# Designing a minibinder for a Streptomyces Uma2 family endonuclease

The target was a Uma2 family endonuclease from Streptomyces.

Target sequence: MSPTPRGKHVGTIRRLRRQLESRLPSGTAAYEVTSVGMPDDPDDYATPDLVLLPDEWDEGDAWLADPADAVLAGEAISQSEKARDIGQKDGWYAVAGVAALLVIDPRHGTWAPYARPESGSYQERSGGKFGEDVPLPEPPALVVATDSFPRYGTGAVG

Starting minibinder: MKEVTFEELLKYKDSGQPVEFSYNGGKLPYFFSKRGHTTNADYLAFFEKNKDKMKFFLIKRKRR

A model of the two together, with the target as the first chain:
Amino acid sequence: MSPTPRGKHVGTIRRLRRQLESRLPSGTAAYEVTSVGMPDDPDDYATPDLVLLPDEWDEGDAWLADPADAVLAGEAISQSEKARDIGQKDGWYAVAGVAALLVIDPRHGTWAPYARPESGSYQERSGGKFGEDVPLPEPPALVVATDSFPRYGTGAVG
Amino acid sequence: MKEVTFEELLKYKDSGQPVEFSYNGGKLPYFFSKRGHTTNADYLAFFEKNKDKMKFFLIKRKRR
């Protein structure tokens, strides 16, 4: 990933976070650009664009979150990201045991929640297009609107 | 699993009944809170809004 994300990438994450913040269950908070470690390997970690962790995470000194505490990771696909890299990401999160993953693709205006990590892969998923509501699995069991999510290069008459 | 309408599904609100629903070619689980301990108003509104393009299934529960 380039060091500096594009505005529509960060805008997607901002819109997601705003919908979650006031509606998360007590004891859970949203964090951006916060690293999650692979169990038993501190040199293997991912830095999702958004992750839901216990409130007390921001009171500690650790730099790697425990994936067992991460109830949802959110990833917005950058304009330059290759399909192979995306497939490796969902595998990584499932192996780490992150309970749910939401992938948002502003290139195509699509979204996909993944749930139930078992044996190194997520066993359930759905998907849809911007303009449709995204059901997030339990927890947090919230519904996210995508009407305002931006798309890369979508200003042309289509 | 037993397919039900949204109106039949509502009879199980606050029962703890596990549900599976289809949406956009995928399937996701949902769980009604028992005794109303958690409010799932967003999800109920989501189901009602989209019920014409969804299918709902009661997941069979075994008595202990």

All structures and binding outcomes here were predicted by computation, and none was measured.

Mutant 1. Due to Asp42→Leu in the binder, the predicted interaction was undermined relative to the reference, the best design so far and at this point the starting one. Asp42, in the binder's second helix, had formed a salt bridge with the target's Arg23, which leucine cannot do. That loss may have mattered in this setting, but the mutant could not be placed reliably on the target, so its contacts were unknown.

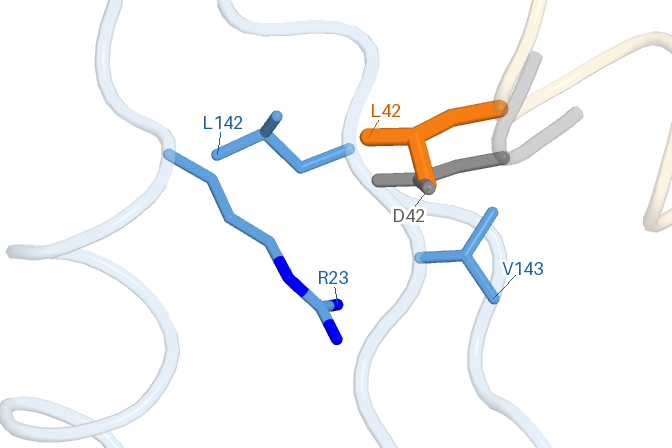
Asp42→Leu near the target's Arg23, Leu142 and Val143, with the old side chain in gray, the new one in orange and target residues in blue. The close-ups each come from a single predicted structure, whose polar contacts are dashed; the text follows the consensus of the predictions, so the two can differ.

Mutant 2. With Phe21→Asn and Tyr43→Lys, the binder was expected to bind less avidly. Phe21, in its first strand, had rested on the target's Pro135. Tyr43, in its second helix, had touched the target's Pro135, Ala141 and Val143 and hydrogen-bonded to the backbone of Leu136. No dependable complex emerged. Polar side chains probably suited this greasy patch poorly, though either replacement could have been responsible.

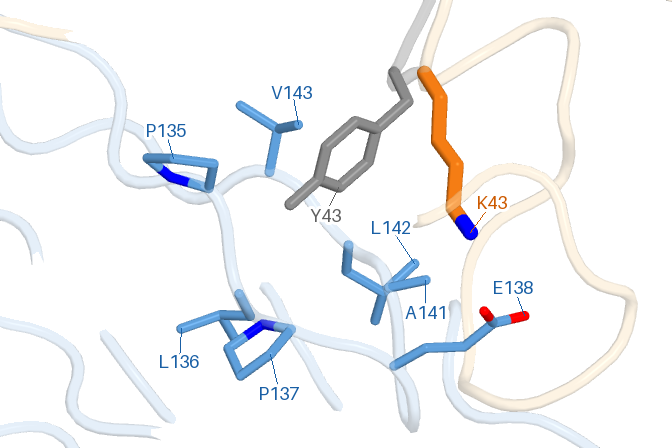
Tyr43→Lys, overlaid on the reference pose, beside the target's Pro135, Leu136, Ala141 and Val143.

Mutant 3. On a quick computational pass, Gly26→Lys with Asp42→Asn seemed to hurt binding. Gly26, in the binder's second strand, had only grazed the target's Arg125 and Ser126, and lysine added bulk and positive charge near that arginine. Asparagine removed the charge that had paired with the target's Arg23. Both were plausible costs, but the binding arrangement was too uncertain to tell.

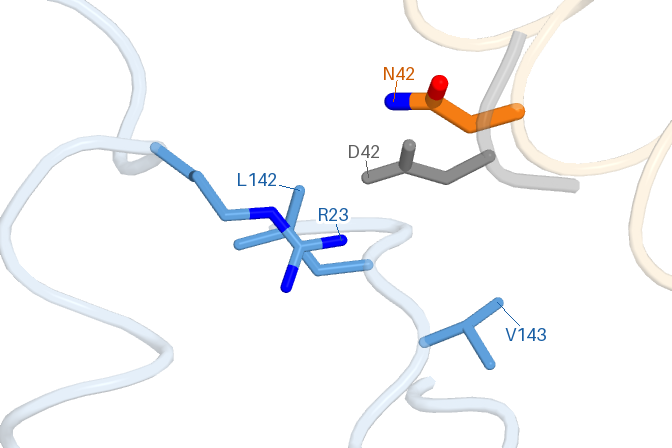
Asp42→Asn, overlaid on the reference pose, with the target's Arg23, Leu142 and Val143.

Mutant 4. Here Asn24→Ser, Pro29→Tyr and Phe46→Leu lowered predicted binding. The binder's Asn24, in a loop, had hydrogen-bonded to the target's Glu132 and the backbone of Gly127. Pro29, in the second strand, had leaned on the target's Glu124, and Phe46, in the second helix, had covered the target's Asp133, Pro135 and Val143. Serine has less reach than asparagine and leucine less surface than phenylalanine, but with three contact sites altered and no trustworthy pose, the cause stayed open.

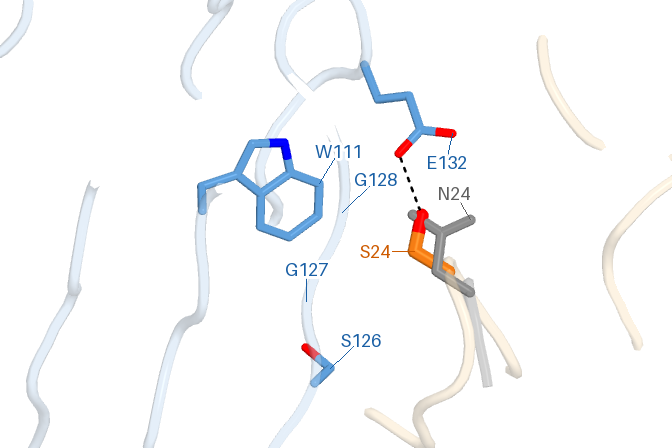
Asn24→Ser near the target's Ser126, Gly127 and Glu132.

Mutant 5. Relative to the reference, Thr38→Glu did not appreciably alter the modelled association. Neither side chain made lasting contact with the target from this spot in the binder's second helix, which probably explained why the added charge was tolerated. The starting design remained the reference.

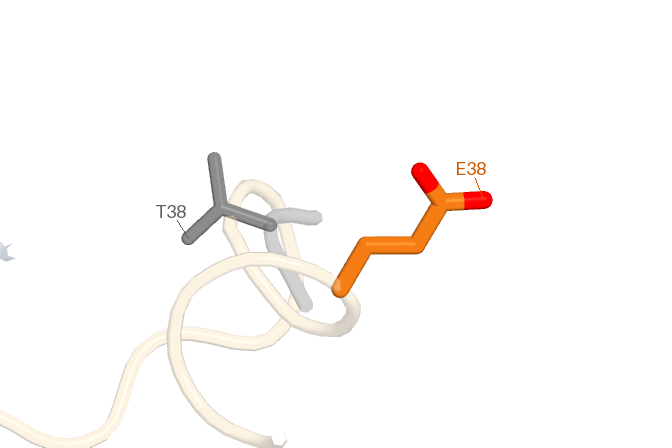
Thr38→Glu, with the old binder overlaid on the new pose and no target residue close enough to draw.

Mutant 6. Two replacements were made, Pro29→Asn and Tyr43→Val, and the predicted outcome was essentially no change. Unlike proline, the binder's Asn29 had a backbone NH to offer, and it hydrogen-bonded to the target's Glu124 through both backbone and side chain. Val43 kept only the target's Ala141 from among the tyrosine's partners. Elsewhere, the binder's Tyr30, Phe31 and Thr39 picked up the target's Ala141, Glu138 and Leu142, respectively, while its Tyr23 lost a hydrogen bond to the target's Asp133. Gains and losses may have cancelled, and the pair was not kept.

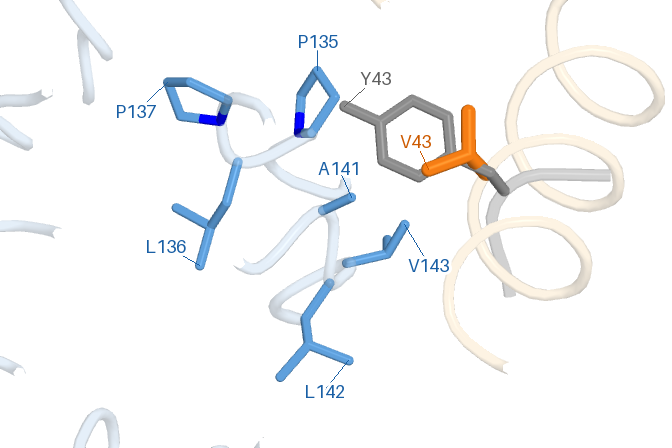
Tyr43→Val among the target's Pro135, Leu136, Ala141 and Val143.

Mutant 7. After Lys27→Arg, the computed interaction was largely undisturbed. Lys27, in the binder's second strand, had brushed the target's Glu124 and Arg125, whereas Arg27 formed a backbone-to-backbone hydrogen bond with Arg125. Such a bond needs no particular side chain, so arginine perhaps offered little that lysine could not. Lysine stayed.

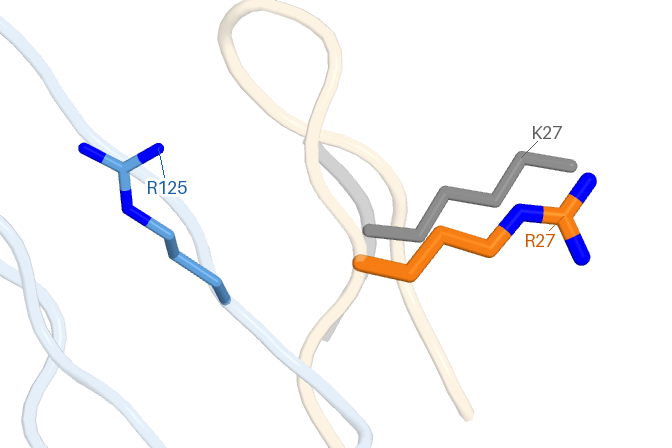
Lys27→Arg beside the target's Arg125.

Mutant 8. With Leu28→Met, Pro29→Ser and Asp42→Leu, the binder was predicted to bind more avidly. In its second strand, the longer, more flexible Met28 kept leucine's contacts with the target's Arg125, Ser126 and Pro135 and also reached Pro113 and Pro137. Ser29 hydrogen-bonded to the target's Glu124 through backbone and side chain. The binder's Thr39 met the target's Ala141, and its Glu20 no longer sat near the like-charged Glu124. Leu42 gave up the salt bridge and found no steady partner. Since that replacement had fared worse alone, the strand pair probably supplied the gain, though neither was tested singly. All three entered the new reference.

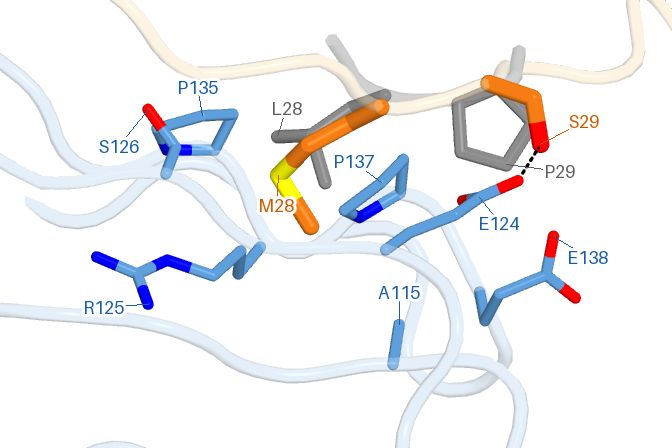
Leu28→Met and Pro29→Ser alongside the target's Glu124, Arg125, Ser126, Pro135 and Pro137.

Mutant 9. At first look, Tyr43→Phe seemed to help predicted binding greatly. In the reference, the binder's Tyr43 had touched the target's Pro135, Pro137 and Val143 and hydrogen-bonded to the backbones of Leu136 and Leu142. Phenylalanine lost those bonds but nestled against all five residues plus Ala141, while the binder's Met28 let go of Pro135. Burying a hydroxyl means stripping it of water, and the plain ring apparently fitted this nonpolar pocket better without that cost. Phe43 was carried forward.

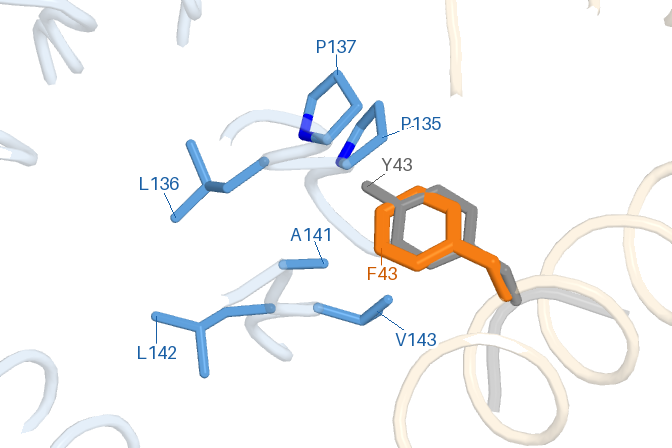
Tyr43→Phe against the target's Pro135, Leu136, Pro137, Ala141, Leu142 and Val143.

Mutant 10. Here Phe43→Ala and Phe46→Tyr sharply lowered predicted binding, and no convincing complex formed. Alanine removed the binder ring that had filled the pocket, while tyrosine added a hydroxyl to the ring lying over the target's Asp133, Pro135 and Val143. The emptied pocket seemed the likelier cause, but the two effects were not separated.

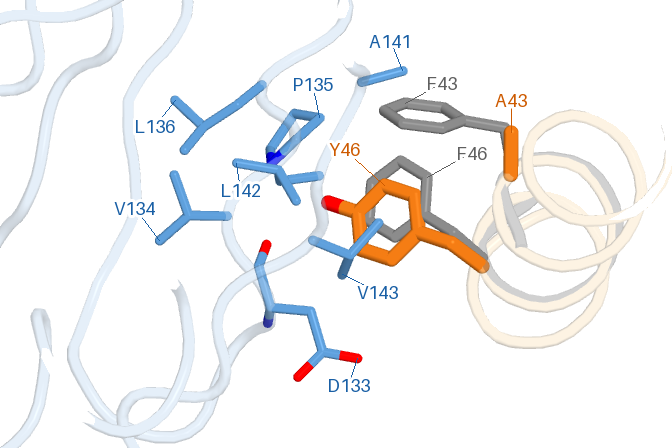
Phe43→Ala and Phe46→Tyr, overlaid on the reference pose, near the target's Asp133, Pro135, Leu136 and Val143.

Mutant 11. Compared with the reference, Pro18→Asp and Thr39→Ser strengthened the modelled association. Position 18, in a binder loop, stayed clear of the target with either residue. In the second helix, Thr39 had touched the target's Ala141, whereas Ser39 hydrogen-bonded to the backbone of Pro140. The binder's Arg35 also began to contact the target's Pro139 and bond to the backbone of Pro137. The smaller serine may have let this region settle against the proline-rich loop, though Asp18 could have helped indirectly. Both were kept.

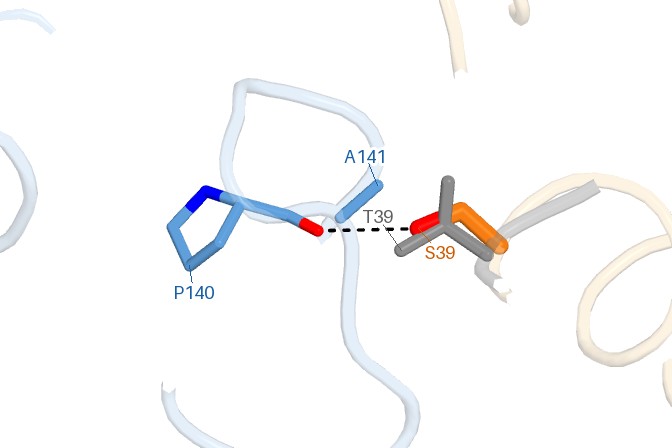
Thr39→Ser next to the target's Pro140 and Ala141.

Mutant 12. The binder received Ser22→Thr and Arg35→Lys, and the computed result was about the same. Position 22, in its first strand, had no persistent target contact before or after. Lys35, in a binder loop, preserved arginine's contacts with the target's Pro137 and Pro139 and added Ala141. Either long, basic side chain appeared able to do the job, and the reference stood.

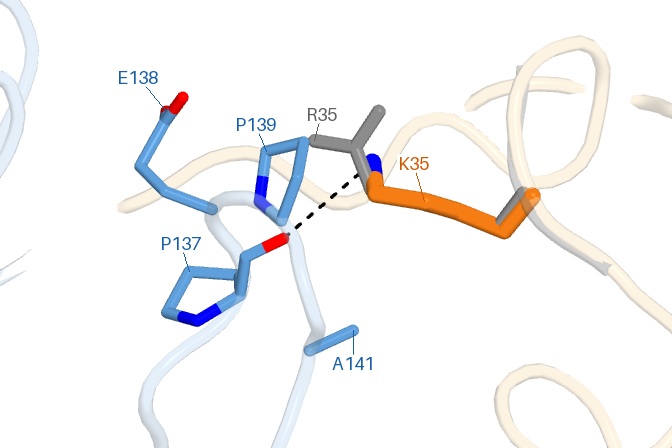
Arg35→Lys by the target's Pro137, Glu138, Pro139 and Ala141.

Mutant 13. Due to Leu10→Lys and Glu20→Leu, the predicted interaction was severely undermined, leaving no well-defined pose. Neither Leu10, in the binder's first helix, nor Glu20, in its first strand, had held a steady contact with the target, so the contacts did not explain this result. A disturbance of the binder's own fold was one possibility.

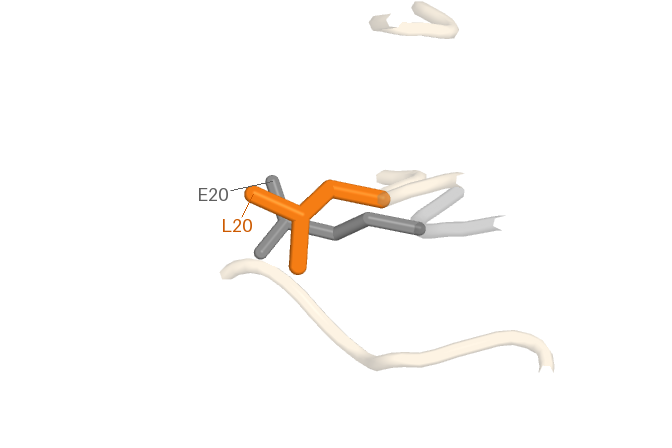
Glu20→Leu, with no target residue near enough to draw.

Mutant 14. With Ser39→Ile and Phe43→Val, the binder was expected to bind far less avidly, and its placement became uncertain. Isoleucine had no hydroxyl to bond with the backbone of the target's Pro140, and valine was probably too short to fill the pocket around Pro135 and Val143. Val43 had been tolerated in mutant 6, but there it replaced the less favorable tyrosine and came with Asn29.

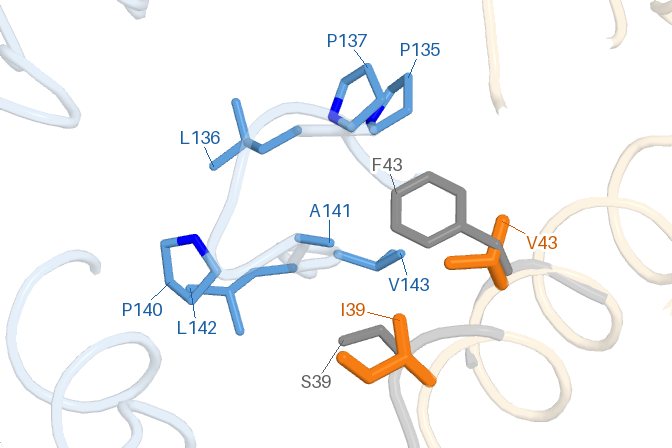
Phe43→Val and Ser39→Ile, overlaid on the reference pose, with the target's Pro135, Pro140, Ala141 and Val143.

Mutant 15. On a quick check, Ser22→Thr alone seemed neutral for predicted binding. As in mutant 12, neither residue engaged the target, and the binder's first strand apparently accommodated the extra methyl group. Serine was retained.

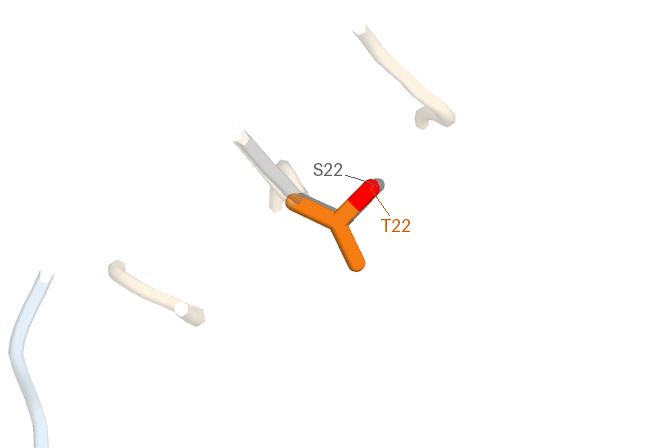
Ser22→Thr, with no target residue within drawing range.

Mutant 16. Here Tyr23→Trp and Arg35→Asp greatly lowered predicted binding. The binder's Tyr23, in its first strand, had lain against the target's Trp111 and Pro135, bonding to Ser126 through its backbone and to the Asp133 backbone through its side chain. Tryptophan is bulkier and lacks the hydroxyl. Aspartate could not mimic Arg35's hydrogen bond to the target's Pro137, and it put negative charge near the target's Glu138. Without a credible pose, either replacement remained suspect.

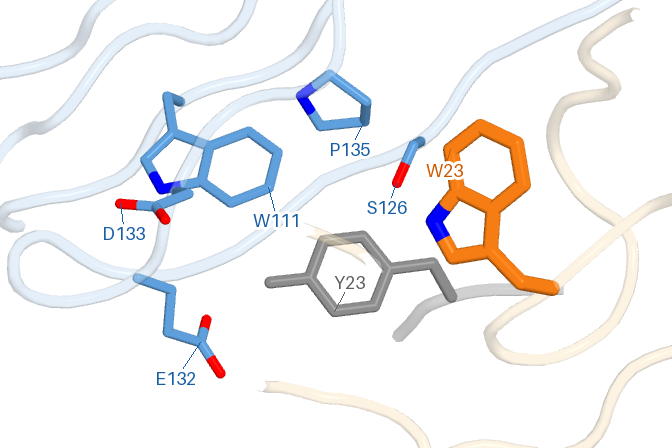
Tyr23→Trp, overlaid on the reference pose, near the target's Trp111, Ser126, Asp133 and Pro135.

Mutant 17. Relative to the reference, Met28→Trp and Phe43→Met markedly weakened the modelled association, and the binder found no reliable position. Its Met28 had fitted among the target's Pro113, Arg125, Ser126 and Pro137, where a rigid double ring may have been too large. Methionine at 43 was still nonpolar but lacked phenylalanine's broad, flat face. Their separate effects were unknown.

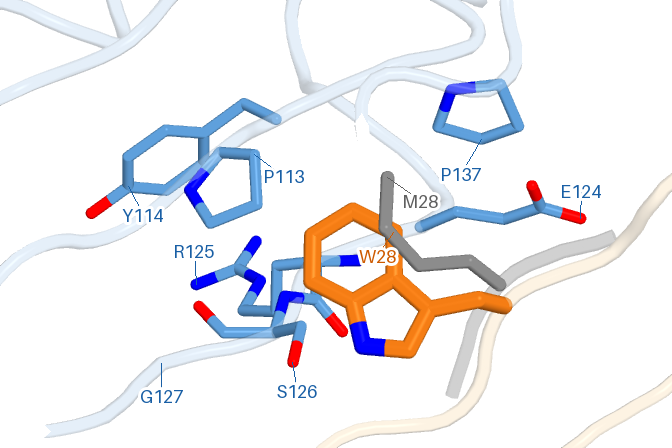
Met28→Trp, overlaid on the reference pose, among the target's Pro113, Arg125, Ser126 and Pro137.

The best design overall was mutant 11, carrying Pro18→Asp, Leu28→Met, Pro29→Ser, Thr39→Ser, Asp42→Leu and Tyr43→Phe. Its interface was modelled with confidence, and its predicted binding was far better than that of the starting design.

Final sequence: MKEVTFEELLKYKDSGQDVEFSYNGGKMSYFFSKRGHTSNALFLAFFEKNKDKMKFFLIKRKRR

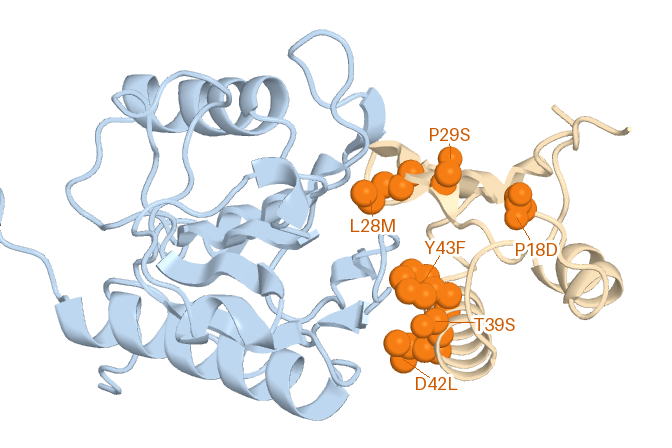
The whole final complex, with the target in pale blue, the binder in pale orange and side chains that differ from the start as orange spheres.

For this target, the predictions favored nonpolar cover over the stretch from Pro135 to Val143. The clearest preference was phenylalanine at binder position 43, the only replacement that helped on its own. Around it, the binder's Phe21, Tyr23 and Phe46 shared the target's Pro135, flexible Met28 reached Pro113 and Pro137, and Leu42 ended up against Leu142 and Val143.

At the rim, the predictions favored hydrogen bonds and complementary charge. The binder's Lys27 backbone and small, polar Ser29 engaged the target's Arg125 and Glu124. Arginine or lysine at binder position 35 and serine at 39 reached the backbone of the proline-rich loop. The binder's Asn24 and Lys53 met the target's Glu132, and its Lys49 paired with Asp133. Binder positions 22 and 38 tolerated the replacements tried.

The predictions argued against replacing Phe43 with anything small or charged, adding tryptophan at binder positions 23 or 28, putting an acid at 35 or a bulky nonpolar residue at 39, and assuming that residues outside the interface were free to change. These warnings came from combined replacements, so each remains tentative.